# A nanobody against a Bacteroidota ankyrin repeat protein

The target is an ankyrin repeat domain-containing protein from Bacteroidota, possibly just one domain of it. The binding site spans helices, strands and loops, mixing aromatic side chains with polar and charged ones.

Target sequence: MQPRPQKGPPLDKELVKEFVTIAHSDFDKVKAMLKETPDLLNACYSWTDWDWEDAIGAAGHMGSRDMAIYLLDQGARPTIHVAAMLGQIGVVRSFIDDLPQMKNALGPHKLSLMHHAKKGGSYSKAVVNYLLSAGIKA

Starting nanobody (VHH): QVQLQESGGGLVQAGGSLRLSCAASGSISSILFLGWYRQAPGKQRELVAVIIDDSTSYADSVKGRFTISRDNAKNTVYLQMDSLRPEDTAVYYCNAIDPEDDGEEYWGQGTQVTVSS

Numbering is sequential along each chain and follows no antibody scheme. Every structure and every effect on binding described here is computed, not measured. Each mutant is made from, and compared with, the baseline: the best design so far.

## CDR3 and its neighboring loops

Would G103F be considered an affinity-maturing change?

Prediction: No, it erodes affinity. The binder's Gly103, in CDR3, only grazes target Lys110, Leu111, Ser112 and His115. Phenylalanine instead rests against Trp50 and Lys110. The loop may need glycine's small size or flexibility more than this packing.

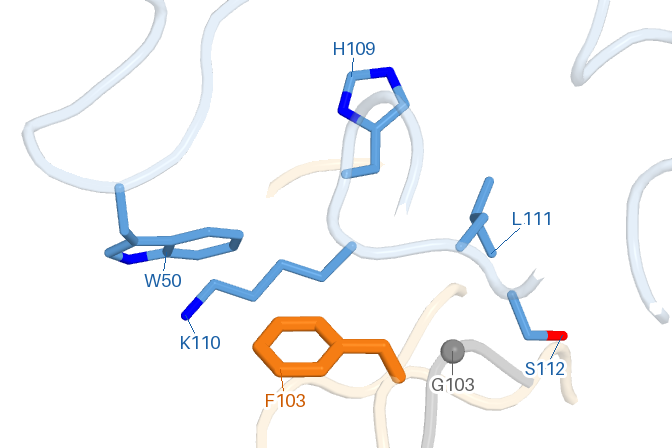
G103F near target Trp50, Lys110 and Ser112, with the old side chain gray, the new one orange and target residues blue. Only one of the repeated predictions is pictured each time, with dashes for its possible hydrogen bonds; a bond that most other predictions lack is treated as absent in the text.

Hypothetically, would F33Y, S55F, Y58T and I97F together make binding worse or better?

Prediction: Much worse, and no reliable complex emerges. In the baseline, CDR1's Phe33 lies against target His24, His61 and Met62. In CDR2, Ser55 touches Thr21 and Trp47, and Tyr58's backbone hydrogen-bonds to Ser25. CDR3's Ile97 meets His109 and Leu111. The larger replacements may crowd the interface, but none can be blamed individually.

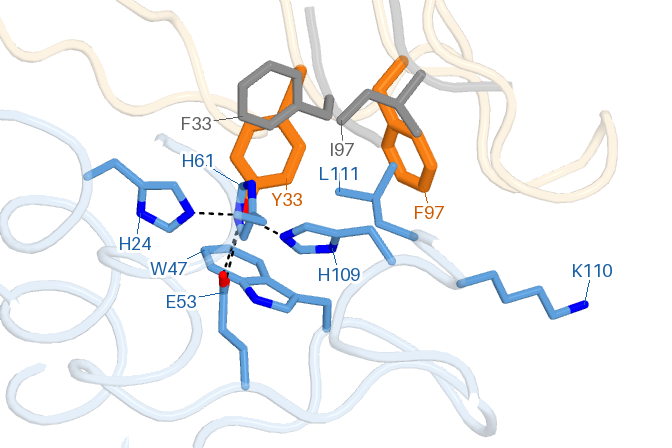
F33Y and I97F near target His24, His61, His109 and Leu111.

Is it true that D54E, A59L, P99W and G103N would leave predicted binding unaffected?

Prediction: No, it drops sharply, with no dependable placement. The binder's Asp54 normally forms a salt bridge with target Lys17, Ala59 skims Ser25, and Pro99 sits against Trp50. Every replacement is larger, and removing both proline and glycine may reshape CDR3.

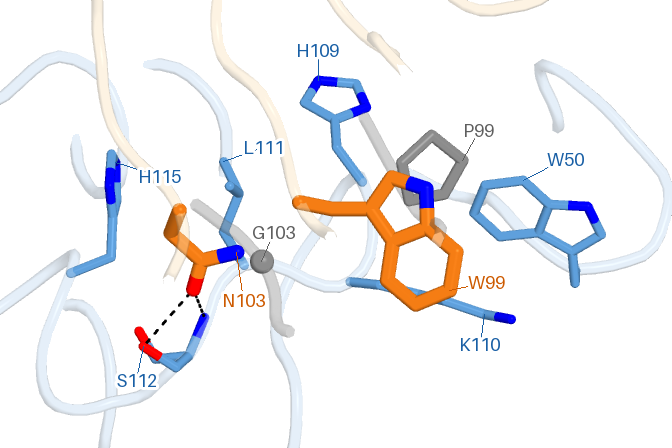
G103N and P99W near target Trp50, Lys110 and Ser112.

## CDR1 and CDR2 around the target's Ser25 and Trp47

Does the Y58Q mutant show enhanced predicted affinity over the baseline?

Prediction: No, it is comparable, and the baseline stays. Glutamine keeps the hydrogen bond to target Ser25, while the binder's Ser55 gains one to Thr21. Position 58 bonds through its backbone, which probably explains why the ring is dispensable.

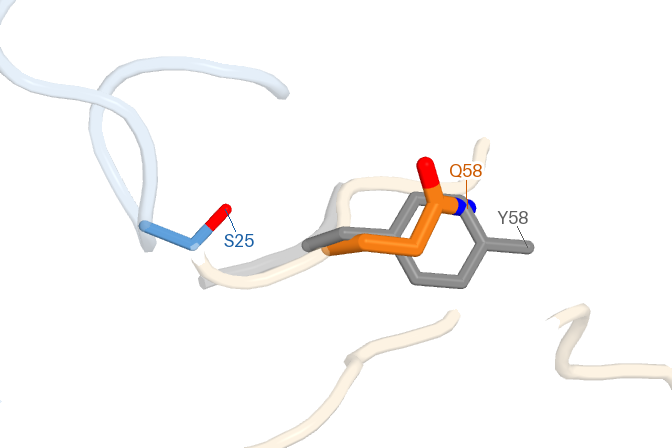
Y58Q beside target Ser25.

Would L32M, F33M, S57A and I97M together mature affinity?

Prediction: No, they erode it. Binder position 32 shifts from target Trp50 and Asp51 to Trp47 and His109. Met33 keeps phenylalanine's partners, but Ala57 lacks the hydroxyl that bonded to Ser25, and Met97 only brushes Leu111 and His115. The binder's Asp102 gains hydrogen bonds to Ser112, while Leu47, Pro99 and Glu105 lose packing. Flexible methionines may fit less snugly, though the causes are entangled.

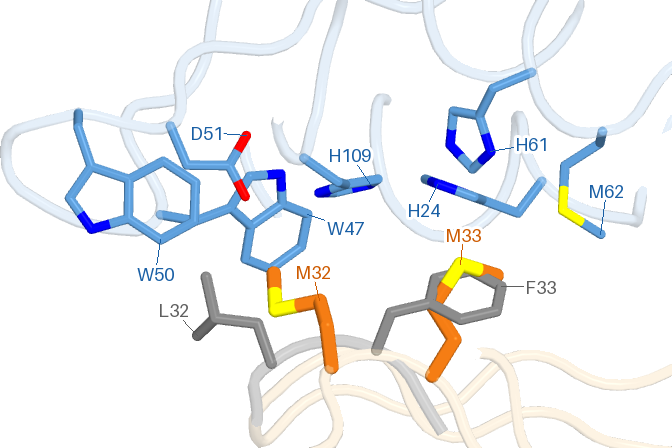
F33M and L32M near target His24, Trp47, Trp50 and His109.

Would L32I, S55K, S57A and D102E make the binder worse or better in the model?

Prediction: Worse. Ile32 contacts target Trp47, Thr48 and Trp50. Lys55 forms a salt bridge with Glu14 but leaves Trp47, and the binder's Asp53 gains contacts with Lys17 and Trp47. Glu102 remains peripheral. Ala57 again gives up the bond to Ser25, a plausible but unproven cost that the new salt bridges may fail to repay.

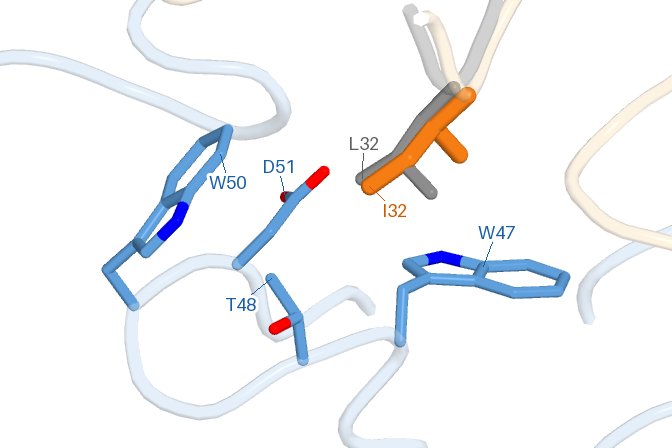
L32I among target Trp47, Thr48, Trp50 and Asp51.

Would L32I, F33Q, Y58F and I97L leave predicted binding as it is?

Prediction: No, it rises, and this mutant becomes the baseline. Ile32 keeps target Trp50 and Asp51 and adds Trp47, Thr48 and His109. Gln33 trades ring packing for hydrogen bonds to His24 and His109, suggesting that an amide suits these histidines. Phe58 retains the backbone bond, and Leu97 keeps Leu111 while releasing His109.

Elsewhere, the binder's Asp53 meets Trp47, Pro99 reaches Lys110, and Gly103 bonds backbone to backbone with Ser112. Credit belongs to the whole set, especially as L32I also appears in the preceding mutant.

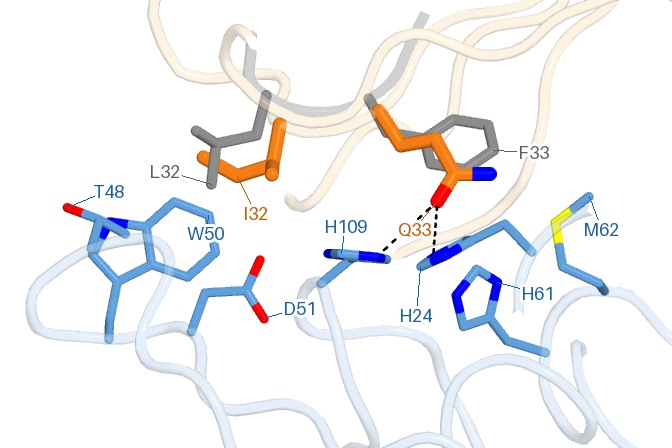
L32I and F33Q near target His24, Trp50 and His109.

Does I52S enhance predicted affinity over this baseline?

Prediction: No, it greatly diminishes it. CDR2's Ile52 spans target His24 and Trp47, whereas serine reaches only Trp47. The binder's Gln33 and Val50 now press against His24, and the Gly103 bond to Ser112 disappears. Hydrophobic bulk between these rings seems hard to replace.

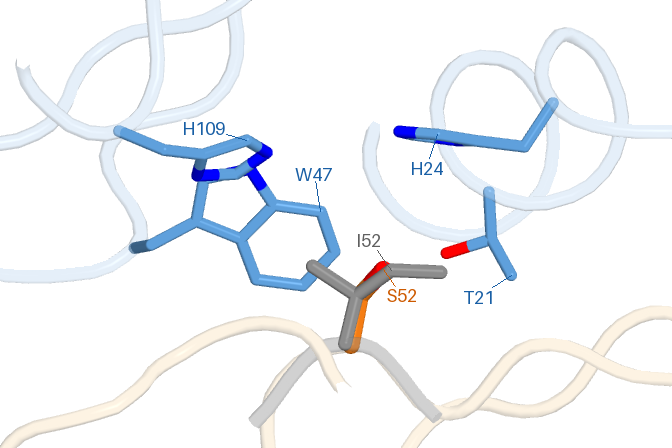
I52S near target His24 and Trp47.

## CDR3 along the target's Leu106 to Lys119

Would S30A, I32T, L97Y and E105Q count as affinity-maturing?

Prediction: No, affinity erodes severely, and the binder's position becomes uncertain. Its Ser30 has only a glancing contact with target Trp50. However, the other changes make Ile32 more polar, enlarge Leu97 beside Leu111, and remove the charge that pairs Glu105 with Lys119. Any could contribute.

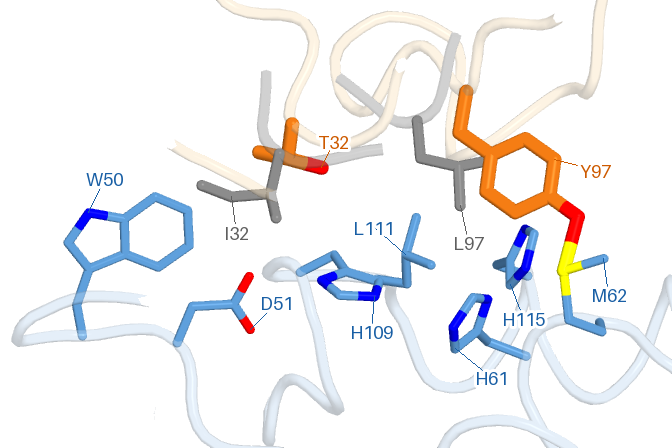
L97Y and I32T near target Trp50, His109 and Leu111.

Hypothetically, would D102G make binding worse or better?

Prediction: Neither, so the baseline keeps Asp102. Aspartate and glycine both just skirt target Leu106, Lys110 and Ser112. The binder's Gly103 loses its backbone bond to Ser112 at no evident cost, so that bond alone is unlikely to explain other outcomes.

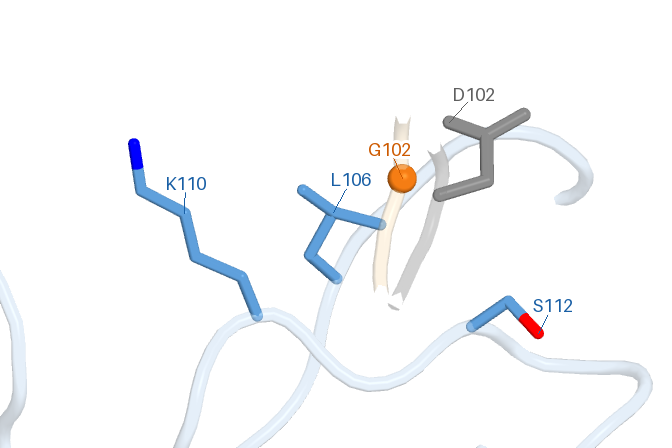
D102G near target Leu106, Lys110 and Ser112.

Is it true that I52S, S57L, P99H and E105Q would leave predicted binding unaffected?

Prediction: No, it falls steeply, and no convincing complex forms. I52S alone already causes a large predicted loss. The rest remove the binder's hydroxyl facing target Ser25, its proline against Trp50 and Lys110, and its charge opposite Lys119, but their own effects are masked.

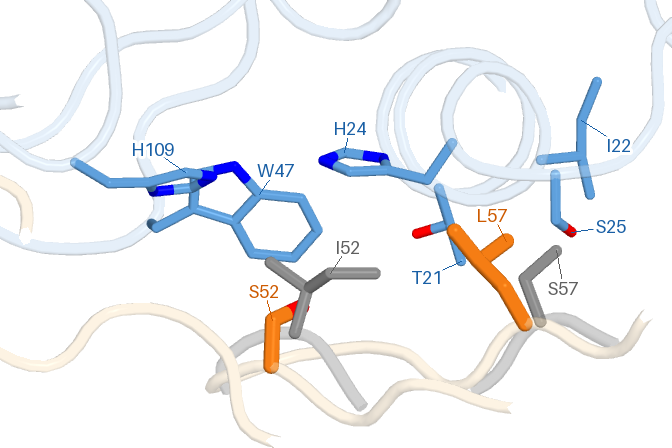
S57L and I52S near target His24, Ser25 and Trp47, with the mutant overlaid on the baseline's pose.

Does the mutant with Q33S, L97H, G103E and E105T show enhanced predicted affinity?

Prediction: No, it is far lower, without a trustworthy binding mode. The binder's Ser33 may be too short to link target His24 and His109, and His97 is a more polar neighbor for Leu111. Glu103 adds bulk beside Lys110 and Ser112, while Thr105 cannot form a salt bridge. Their shares remain unknown.

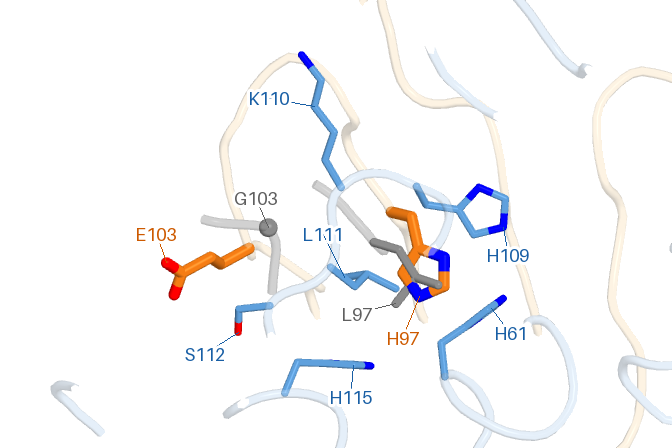
L97H and G103E near target Lys110, Leu111 and Ser112.

## CDR2 along the target's Lys17 to Ser25

Would S57T be considered an affinity-maturing change?

Prediction: Yes, it matures affinity and joins the baseline. Like serine, the binder's Thr57 touches target Thr21 and hydrogen-bonds to Ser25, but it also packs against Ser25. The extra methyl group probably fills space while the hydroxyl keeps its role.

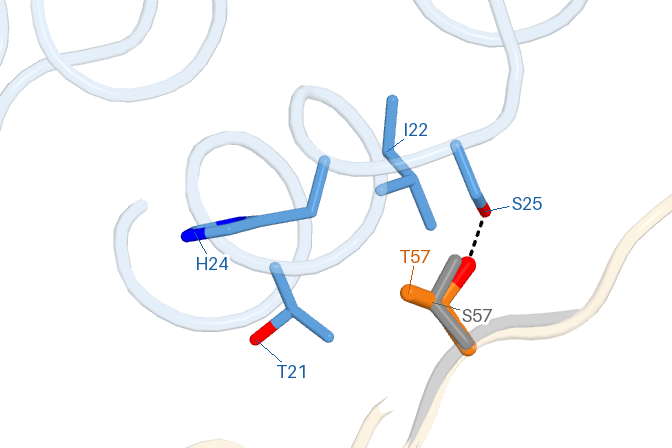
S57T beside target Thr21 and Ser25.

Would S55L make the modelled binding worse or better?

Prediction: Much worse. The binder's Ser55 nestles against target Thr21 and Trp47. Leucine exchanges Trp47 for Lys17, and the Gly103 bond to Ser112 goes. Lysine here also leaves Trp47, suggesting room for only a small side chain.

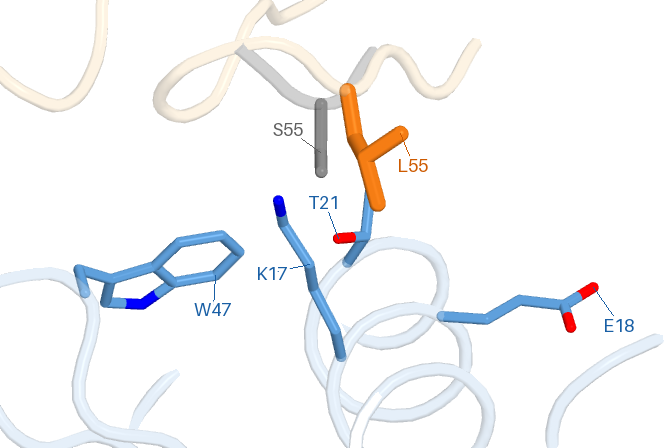
S55L near target Lys17, Thr21 and Trp47.

Would I52K, D54S, S55H and L97M leave predicted binding unchanged?

Prediction: No, it drops heavily, and the model cannot place the binder with confidence. Lys52 puts a charge where isoleucine meets target His24 and Trp47, Ser54 forfeits the Lys17 salt bridge, and His55 adds bulk. Met97 alters Leu111's partner. The CDR2 changes look suspect, but none is isolated.

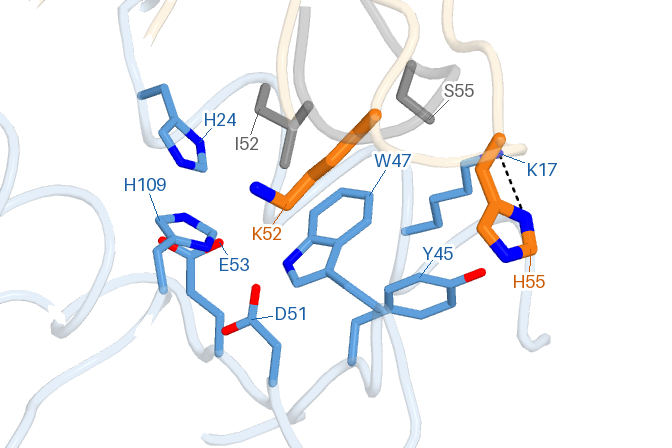
I52K and S55H near target Lys17, His24 and Trp47.

## The charged edges

Does the mutant with S30D, S55D, F58A and E104Q have higher predicted affinity?

Prediction: No, it is greatly diminished. The binder's Asp55 gains a salt bridge to target Lys17 and a hydrogen bond to Thr21, yet leaves Trp47, as does Ile32. Gln104 loses the salt bridge to Lys118, Asp30 finds no stable partner, and Gly103 releases Ser112. Ala58 keeps its backbone bond. The new polar contacts apparently cannot offset the combined losses.

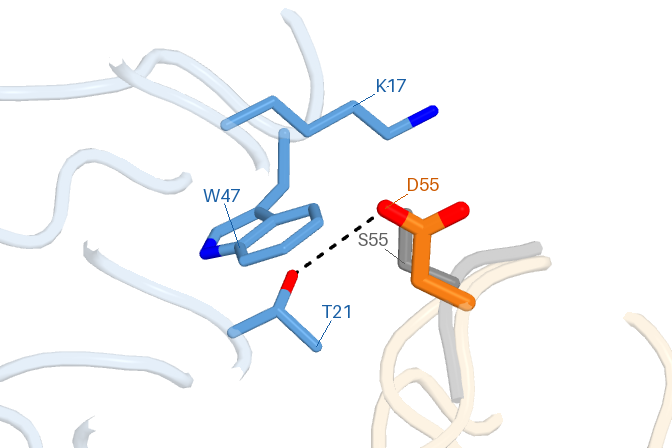
S55D near target Lys17, Thr21 and Trp47.

Would E105K be an affinity-maturing change?

Prediction: No, it erodes affinity severely. The binder's Glu105 lies against target His115 and pairs with Lys119, whereas lysine brings like charges together. Leu97 and Pro99 lose their packing, despite new bonds from Asp102 to Ser112. Repulsion may be displacing CDR3.

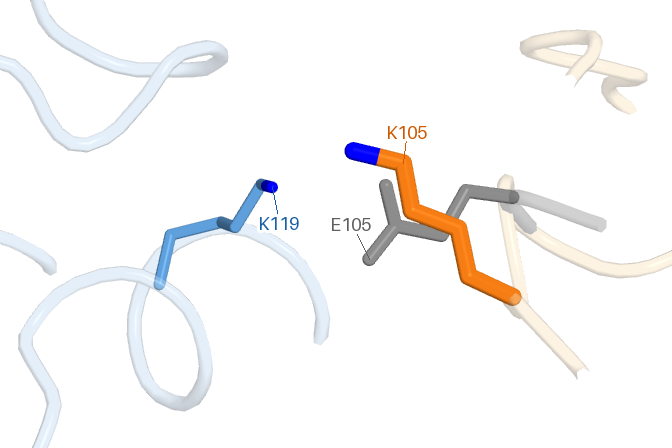
E105K beside target Lys119, with the baseline binder overlaid on the new pose.

## The whole interface

The best design carries L32I, F33Q, S57T, Y58F and I97L. It is predicted to bind far better than the starting nanobody, with a confidently modelled interface.

Final sequence: QVQLQESGGGLVQAGGSLRLSCAASGSISSIIQLGWYRQAPGKQRELVAVIIDDSTTFADSVKGRFTISRDNAKNTVYLQMDSLRPEDTAVYYCNALDPEDDGEEYWGQGTQVTVSS

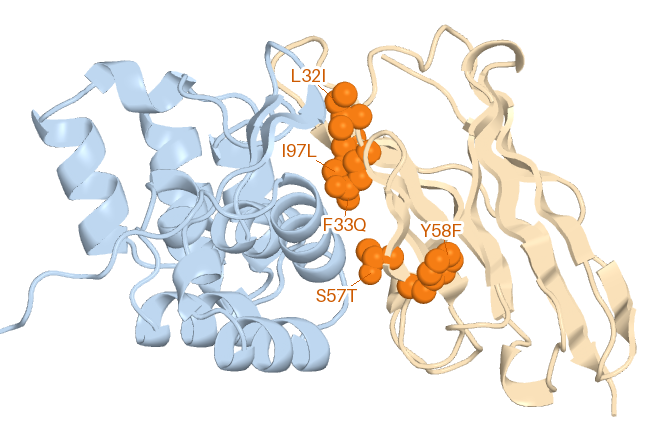
The final complex, with the target pale blue, the binder pale orange and changed side chains as orange spheres.

## What this target wants

Single changes give the clearest guidance. The predictions favor a hydrophobic binder Ile52 between target His24 and Trp47, a small Ser55 beside Thr21 and Trp47, Thr57 bonding to Ser25, and an acidic Glu105 opposite Lys119. Glycine at 103 is preferred to phenylalanine.

As a group, they also favor Ile32 against the target's tryptophans, Gln33 bonding to its histidines, and Leu97 against Leu111. Binder Pro99 on Trp50 and the salt bridges from Asp54 to Lys17 and Glu104 to Lys118 seem worth keeping, though none is tested alone. Binder positions 58 and 102 appear more tolerant.

The predictions argue against a small or charged residue at 52, bulk at 55 or 103, a positive charge at 105, and probably losing the hydroxyl at 57.